# Mutations in a nanobody against an HTH araC/xylS-type protein

The target is an HTH araC/xylS-type domain-containing protein from an unclassified Siphonobacter.

Target sequence: MKPALRGLAFFYGLALLDPLINFLYLSPQDTRFFFTAQLFPIFTCIAALTGHTLTQVHLPAKILPASSVNKEHQDQIQQAIHYQKLYQNPELTLVSLAARLGLSPNVVSRTINTGFGQSFAEYINTHRVEEVKRRLEAGDAERFTLLALALEAGFPSKTTFNRVFKEQTGCTPKMYQKKCHSMIRDDPDL

Starting nanobody, numbered sequentially along the chain: QVQLQESGGGLVQAGGSLRLSCAASGSISGVSYTGWYRQAPGKEREFVATILSDGETYYADSVKGRFTISRDNAKNTVYLQMNSLKPEDTAVYYCAVVYGYADYPDRYEEYWGQGTQVTVSS

The predicted pose of the binder on its target:
Amino acid sequence: MKPALRGLAFFYGLALLDPLINFLYLSPQDTRFFFTAQLFPIFTCIAALTGHTLTQVHLPAKILPASSVNKEHQDQIQQAIHYQKLYQNPELTLVSLAARLGLSPNVVSRTINTGFGQSFAEYINTHRVEEVKRRLEAGDAERFTLLALALEAGFPSKTTFNRVFKEQTGCTPKMYQKKCHSMIRDDPDL
Amino acid sequence: QVQLQESGGGLVQAGGSLRLSCAASGSISGVSYTGWYRQAPGKEREFVATILSDGETYYADSVKGRFTISRDNAKNTVYLQMNSLKPEDTAVYYCAVVYGYADYPDRYEEYWGQGTQVTVSS
């Protein structure tokens, strides 16, 4: 009961954000849902938009969205990485992606940095981690080892997987797996 | 450190052909890819063609079907065969060699030639 009460307190903390997020989603079309703890742009940041004002204060002429982010290049990268799942290739590099897209490595790196806010390695690894998380939440660890899930997601080694997963999720893959297993077992009605 | 020297440029009539060569000072068999780029006066440098270490090739839409990239690892040389040349193909053509690192996927090294002029007259 007390561990469950701590879990409820934690989820209540997150739930206090839900009404704010839902209000912002329901009221305005401008999608300011990053104003809260998510800290990202679409809400204006600007604040809504407003959150964008800071990035425009000093450098709008140097880093114009149209000049510093080529939407065609961003779409090419997203198509290759996210939809075609090239992140699953453990040998993928900035260079090999750039060659496949007919872009220079500098263009690819800059496009990822300005368009997605990440380095190439971070961008790739985010997709790999999200795939492993999704598969653990779907119960795939009952049929596959944690290492098998990591390798299928494109991680080149167990060491890299453990480090990156902890960096991005805050816990080890083994702890994440146990959390998913425990939640399944504690919900007998579903 | 690899040094690159382009050759084979020159003046040619529209519809003609040229073959560019890029000689490397060292082995290119270990590079991630070799490519050709071009820059017309007053324009940004643009992609033309690449050949990867596994032999896979990629071309800009404007040159597909007319240009062919190839590599001779024994001679450490990359070629660009340019057929059906158009006045819009007029540019300085640059060869580049790019090394990537699987263990450091953000890291790369690139080396460029000095360029060779290609002029296509109408």
């Amino acid at each position: 009961m007390k561990p469950a009460l701590r879990g409820l307190a934690f989820f209540y903390g997150l739930a206090l954000l839900d009404p704010l997020i839902n209000f912002l989603y329901l009221s305005p079309q401008d999608t300011r849902f990053f104003f809260t703890a998510q800290l990202f742009p679409i809400f204006t940041c600007i604040a809504a938009l407003t959150g964008h004002t800071l990035t425009q204060v000093h450098l709008p002429a140097k880093i114009l969205p149209a000049s510093s982010v080529n939407k065609e290049h961003q779409d090419q990268i997203q198509q290759a990485i996210h939809y075609q799942k090239l992140y699953q290739n453990p040998e993928l590099t900035l260079v090999s992606l750039a060659a496949r897209l007919g872009l220079s490595p500098n263009v690819v790196s800059r496009t990822i940095n300005t368009g997605f806010g990440q380095s190439f390695a971070e961008y790739i690894n985010t997709h790999r981690v999200e795939e492993v998380k999704r598969r653990l939440e779907a119960g795939d660890a009952e049929r596959f080892t944690l290492l098998a899930l990591a390798l299928e997601a494109g991680f080149p080694s167990k060491t890299t997987f453990n480090r990156v997963f902890k960096e991005q999720t805050g816990c080890t893959p083994k702890m994440y797996q146990k959390k998913c297993h425990s939640m399944i077992r504690d919900d007998p009605d579903l | 450190q690899v040094q690159l020297q382009e050759s084979g440029g020159g003046l040619v009539q529209a519809g003609g052909s040229l073959r560019l060569s890029c000689a490397a000072s060292g082995s290119i068999s270990g590079v991630s890819y070799t490519g050709w780029y071009r820059q017309a006066p007053g324009k940004e440098r643009e992609f033309v063609a690449t050949i990867l270490s596994d032999g896979e090739t990629y071309y800009a839409d404007s040159v597909k079907g007319r240009f062919t990239i190839s590599r001779d690892n024994a001679k450490n040389t990359v070629y660009l065969q340019m057929n059906s040349l158009k006045p819009e193909d007029t540019a300085v053509y640059y060869c580049a060699v790019v090394y990537g690192y699987a263990d450091y996927p953000d890291r790369y090294e690139e080396y460029w030639g000095q360029g060779t002029q290609v002029t296509v007259s109408s």

All structures and all gains or losses in binding are computed predictions, untested by experiment.

1. Tyr101Ser, in CDR3, leaves the predicted likelihood of binding about the same. The tyrosine only grazes target Thr93, and the serine candidate cannot be placed reliably enough to compare contacts. The starting design remains the incumbent, the best design so far.

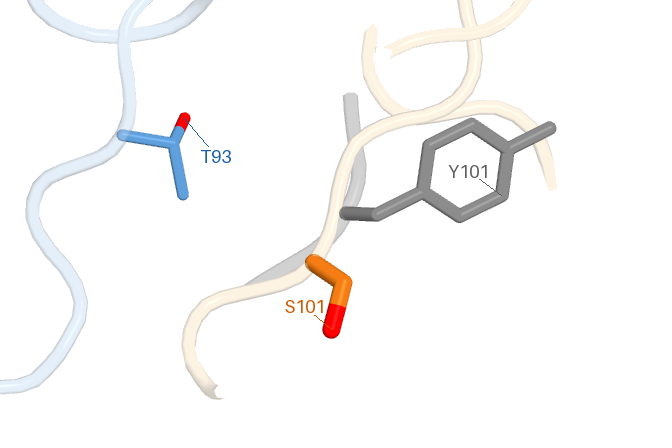
Tyr101Ser beside target Thr93, with the old side chain in gray, the new one in orange and the target in blue. The close-ups each come from a single predicted structure, whose polar contacts are dashed; the text follows the consensus of the predictions, so the two can differ.

2. Tyr33Leu, in CDR1, makes the nanobody far more likely to bind, by the model, and is carried forward. Tyrosine rests against target Val95 and Ala99, whereas the smaller leucine keeps only Val95. The pose shifts, and binder Glu56 gains a salt bridge to target Arg100, binder Ala102 meets target Pro156, and binder Asp103 hydrogen-bonds to target Ser157. Removing the bulky ring may let the nanobody settle more favorably.

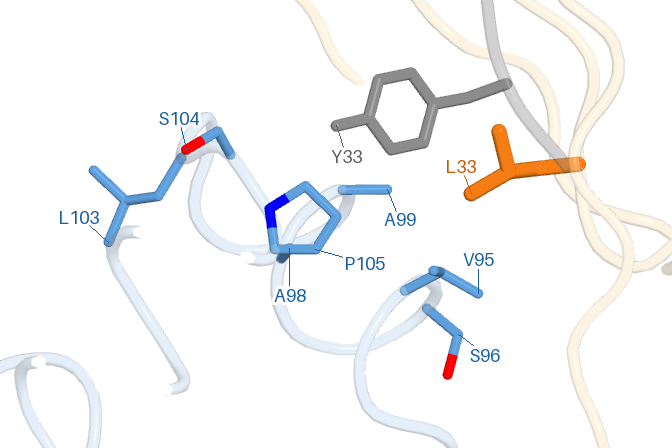
Tyr33Leu among target residues including Val95, Ala99 and Pro105.

3. With Glu110Asp, in CDR3, the model finds binding more likely, and the candidate becomes the incumbent. Glutamate has no lasting partner, while aspartate hydrogen-bonds to target Ser104 in a different pose. The charge is unchanged, so the shorter side chain plausibly positions the carboxylate better for this loop serine.

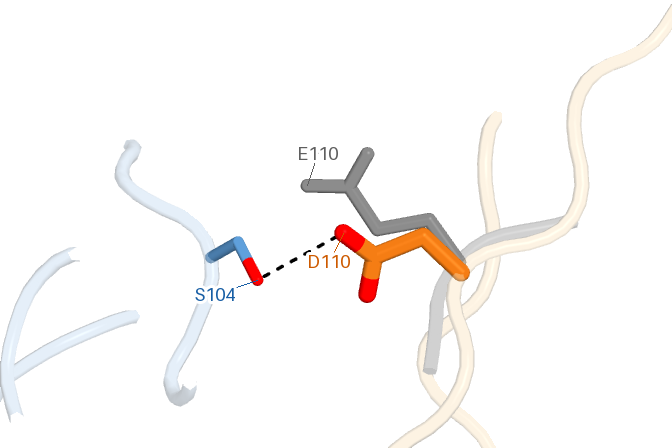
Glu110Asp and target Ser104, with the old binder superimposed on the new pose.

4. Ser32Phe+Tyr58Trp is far less likely to bind than the incumbent, by the model. Beforehand, Ser32 in CDR1 brushes target Val95, and Tyr58 in CDR2 lies against target Ala99 and Arg100. The candidate has no dependable pose. Either larger side chain could crowd the target helix, but their effects cannot be separated.

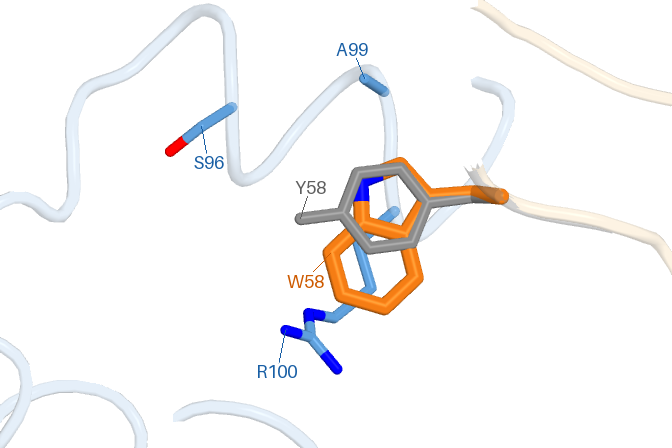
Tyr58Trp laid onto the earlier pose, near target Ser96, Ala99 and Arg100.

5. Tyr108Asn, in CDR3, sharply lowers the modelled likelihood of binding. The tyrosine packs against target Leu94, Val95 and Pro105, and its backbone hydrogen-bonds to target Asn106. No reliable arrangement emerges with asparagine, which is probably too small and polar to cover this hydrophobic patch.

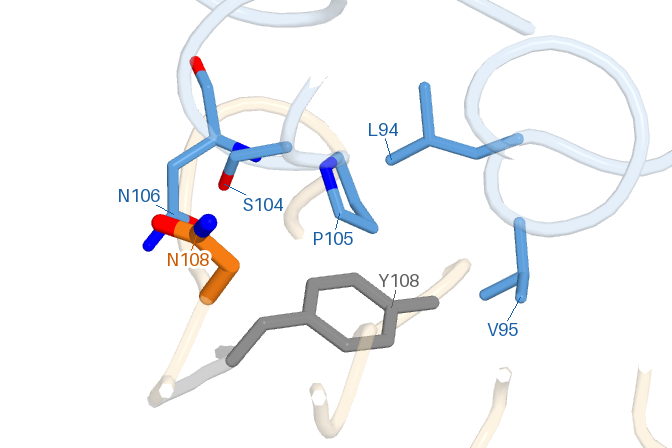
Tyr108Asn laid onto the earlier pose, near target Leu94, Val95, Pro105 and Asn106.

6. The model rates Leu33Trp+Leu52Val as far less likely to bind. In the incumbent, Leu33 touches target Val95 and Ala99. Tryptophan keeps Ala99 and reaches target Ala98, Leu103 and Pro105, but gives up Val95. In CDR2, Leu52 covers target Val95, Ser96 and Ala99, while valine hardly reaches Ala99. Binder Phe47 also loses target Leu101. The new contacts apparently fail to offset the lost packing, though neither mutation can be blamed alone.

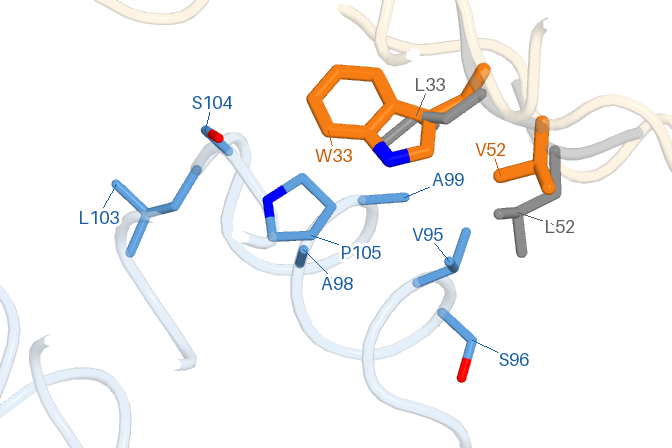
Leu33Trp+Leu52Val among target residues including Val95, Ala98, Ala99 and Leu103.

7. Tyr108Met gives a candidate that is much less likely to bind, by the model. The ring lying on target Leu94, Val95 and Pro105 is removed, and no trustworthy pose is found. Methionine is nonpolar but flexible, which suggests that hydrophobicity alone is insufficient here.

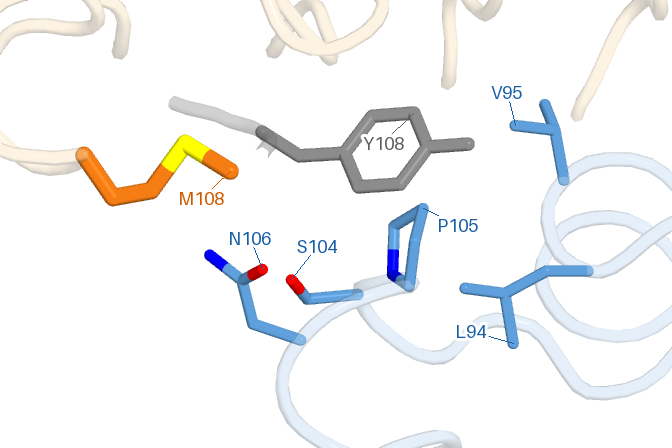
Tyr108Met overlaid on the earlier pose, with target Leu94, Val95 and Pro105.

8. After Tyr58Val, binding is predicted to be far less likely. The CDR2 tyrosine spans target Ala99 and Arg100, whereas the valine candidate's placement is uncertain. A short, branched side chain probably lacks the reach and flat surface that the ring offers these helix residues.

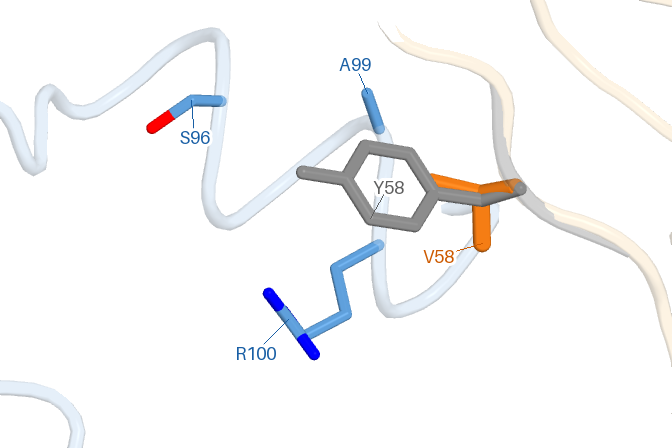
Tyr58Val overlaid on the earlier pose, with target Ser96, Ala99 and Arg100.

9. Asp110Leu is less likely to bind, by the model. Leucine's side chain cannot make the hydrogen bond to target Ser104, and it finds no stable partner in the different pose that results. This supports a useful role for the polar contact, so aspartate stays.

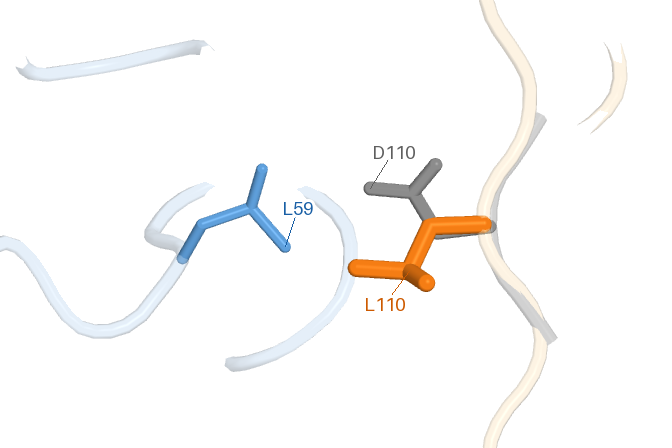
Asp110Leu and target Leu59, with the old binder superimposed on the new pose.

10. Leu52Tyr makes binding far less likely in the model. The leucine fits against target Val95, Ser96 and Ala99, but with tyrosine the complex has no well-defined arrangement. The longer, rigid ring may not fit between CDR2 and this face of the helix.

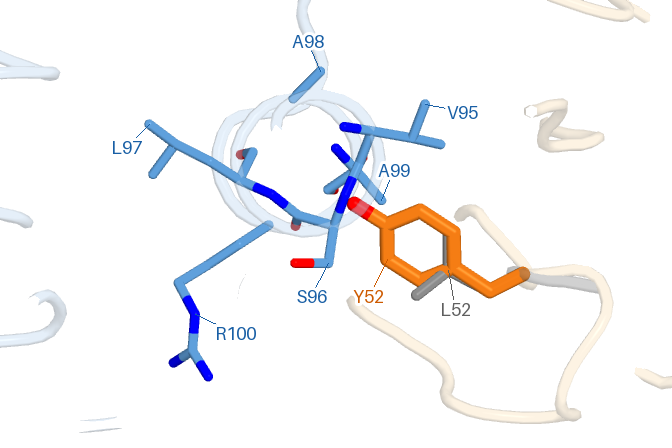
Leu52Tyr placed on the earlier pose, beside target Val95 through Arg100.

11. Asp106Glu, in CDR3, is about as likely to bind as the incumbent, by the model, and is not kept. Asp106 hydrogen-bonds to the backbone of target Phe120 and Ala121 in the starting design, but has no persistent contact in the incumbent. Glutamate merely skims target Asn106 in a shifted pose, consistent with a position that now contributes little.

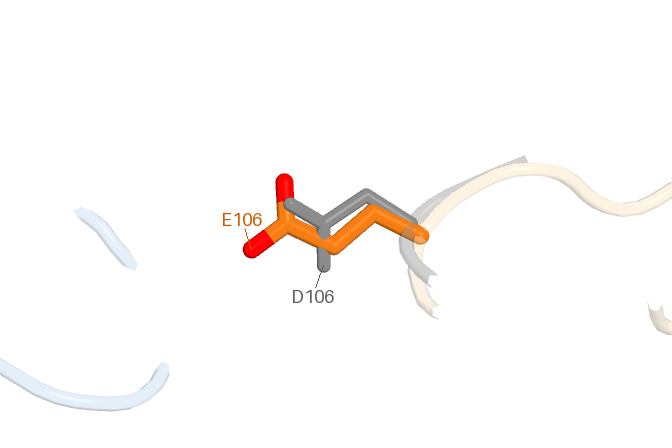
Asp106Glu with the old binder laid onto the new pose and no target residue near enough to draw.

12. For Tyr108Leu, the predicted likelihood of binding falls steeply. The tyrosine's packing against target Leu94, Val95 and Pro105 gives way to an unresolved pose. Like methionine, leucine is hydrophobic without being aromatic, which points to a need for a broad, flat ring.

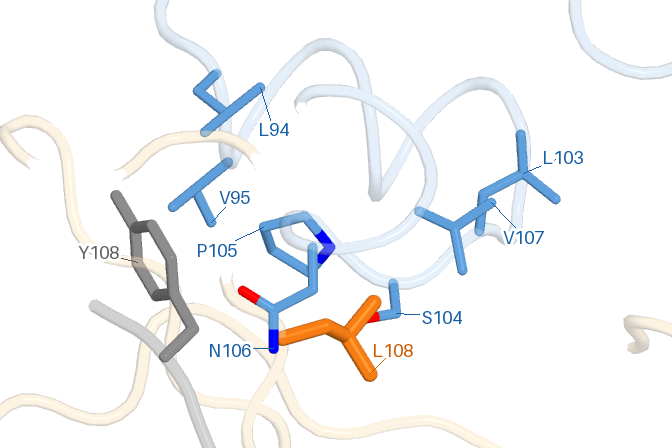
Tyr108Leu placed on the earlier pose, near target Leu94, Val95, Pro105 and Asn106.

13. Leu52Phe leaves the nanobody far less likely to bind, by the model. No convincing pose replaces the one in which leucine meets target Val95, Ser96 and Ala99. Since phenylalanine fares like tyrosine, the ring's size or shape is a likelier obstacle than the hydroxyl.

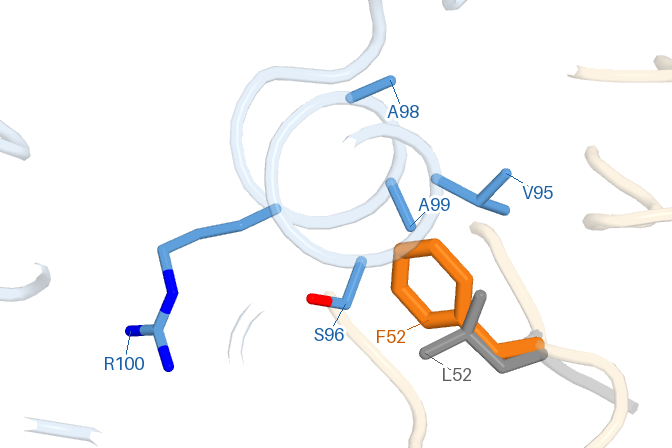
Leu52Phe laid onto the earlier pose, near target Val95, Ser96 and Ala99.

14. By the model, Leu33Thr+Tyr108Thr is less likely to bind. In a different pose, binder Thr33 keeps target Val95 but loses Ala99. Binder Thr108 only brushes target Leu94 and Val95, without the packing on Pro105 or the backbone hydrogen bond to Asn106. Loss of the ring is a plausible cause, although the mutation at position 33 may also matter.

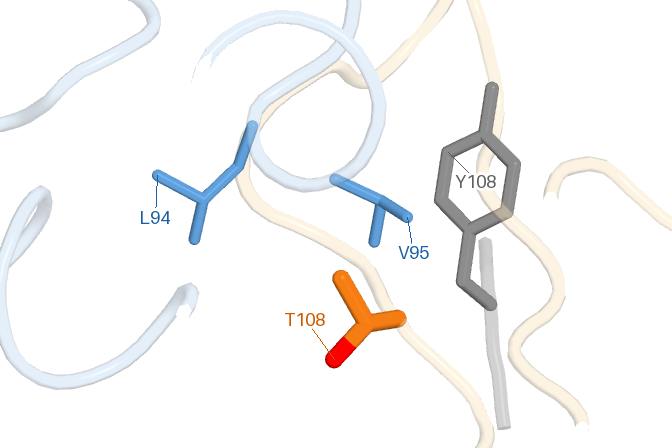
Tyr108Thr beside target Leu94 and Val95, with the old binder laid onto the new pose.

15. Ser32Leu+Tyr108Phe is more likely to bind, by the model, and becomes the incumbent. Binder Leu32 packs against target Val95, which serine only grazes. Binder Phe108 retains target Leu94, Val95 and Pro105 and the backbone hydrogen bond to Asn106, and now packs against Asn106 too. The tyrosine hydroxyl thus appears dispensable. Better nonpolar coverage may explain the gain, but neither mutation is tested alone.

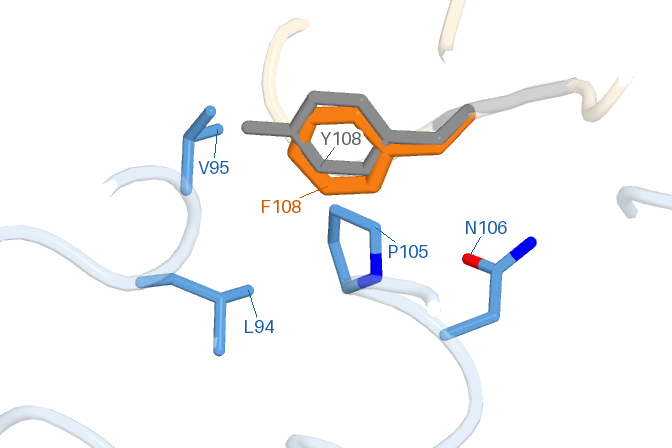
Tyr108Phe beside target Leu94, Val95, Pro105 and Asn106, with the old binder laid onto the new pose.

16. Gly100Asp, in CDR3, lowers the modelled likelihood of binding. Neither residue holds a contact with the target, so the contacts do not explain the result. The loop may depend on glycine's flexibility or tolerate the added charge poorly.

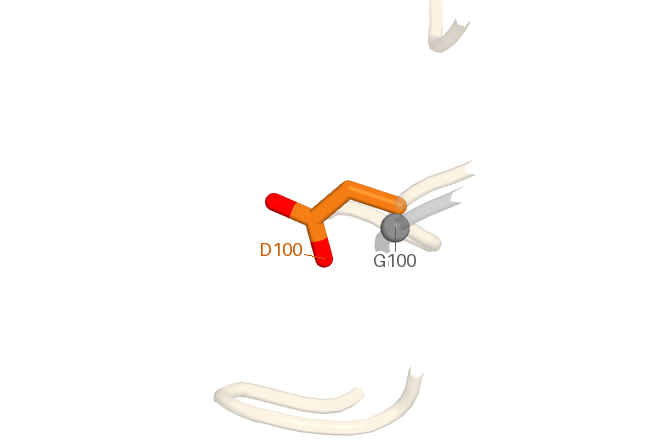
Gly100Asp, with no target residue near enough to draw.

17. With Phe108Thr, the model finds binding far less likely. The ring covering target Leu94, Val95, Pro105 and Asn106 is lost, and the candidate cannot be positioned with confidence. Threonine presumably offers too little nonpolar surface, in line with its sparse contacts in candidate 14.

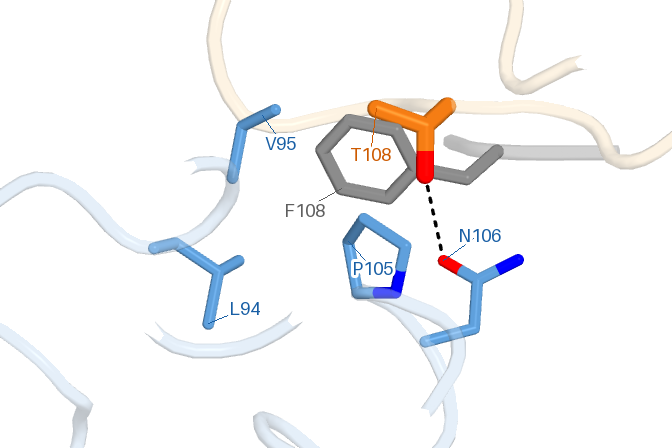
Phe108Thr with target Leu94, Val95, Pro105 and Asn106.

18. Glu109Asp, in CDR3, makes no appreciable difference to the predicted likelihood of binding, and the incumbent stands. Neither side chain engages the target steadily. Unlike the same exchange at binder position 110, this shortening brings no new hydrogen bond across the interface.

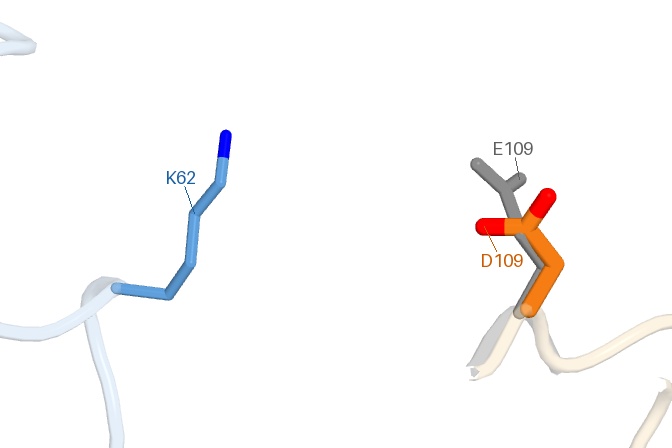
Glu109Asp with target Lys62.

The best design overall is candidate 15, which carries Ser32Leu+Tyr33Leu+Tyr108Phe+Glu110Asp. By the model, it is far more likely to bind than the starting nanobody, and its interface is predicted with moderate confidence.

Final sequence: QVQLQESGGGLVQAGGSLRLSCAASGSISGVLLTGWYRQAPGKEREFVATILSDGETYYADSVKGRFTISRDNAKNTVYLQMNSLKPEDTAVYYCAVVYGYADYPDRFEDYWGQGTQVTVSS

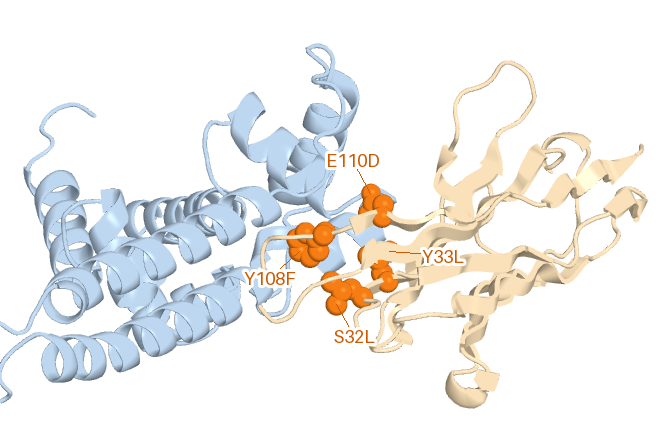
The whole final complex, with the target in pale blue, the binder in pale orange and side chains that differ from the start as orange spheres.

The predictions favor a binder that covers the target's helical stretch from Leu94 to Leu101 and the adjoining residues through Asn106. At binder position 108 they favor phenylalanine or tyrosine, lying over target Leu94, Val95 and Pro105. Medium-sized aliphatic side chains suit the helix face around target Val95 and Ala99, with leucine at binder positions 33 and 52 and, less certainly, 32. Binder Tyr58 supplies a ring against target Ala99 and Arg100, and binder Asp110 a short hydrogen-bond acceptor for target Ser104.

Other modelled contacts are untested by mutation. Binder Tyr37 and Thr50 hydrogen-bond to the backbone of target Gly102 and Ala99, respectively, binder Phe47 rests on target Leu101 and Gly102, and binder Val98 meets target Pro105. Binder Glu44 lies near target Glu72, a possible source of repulsion.

On the binder, the predictions disfavor the nonaromatic residues tried at 108, aromatic rings at 52, tyrosine at 33, valine at 58, leucine at 110 and aspartate in place of Gly100. Phenylalanine at 32, tryptophan at 33 or 58 and valine at 52 are also suspect, although each appears only alongside another mutation.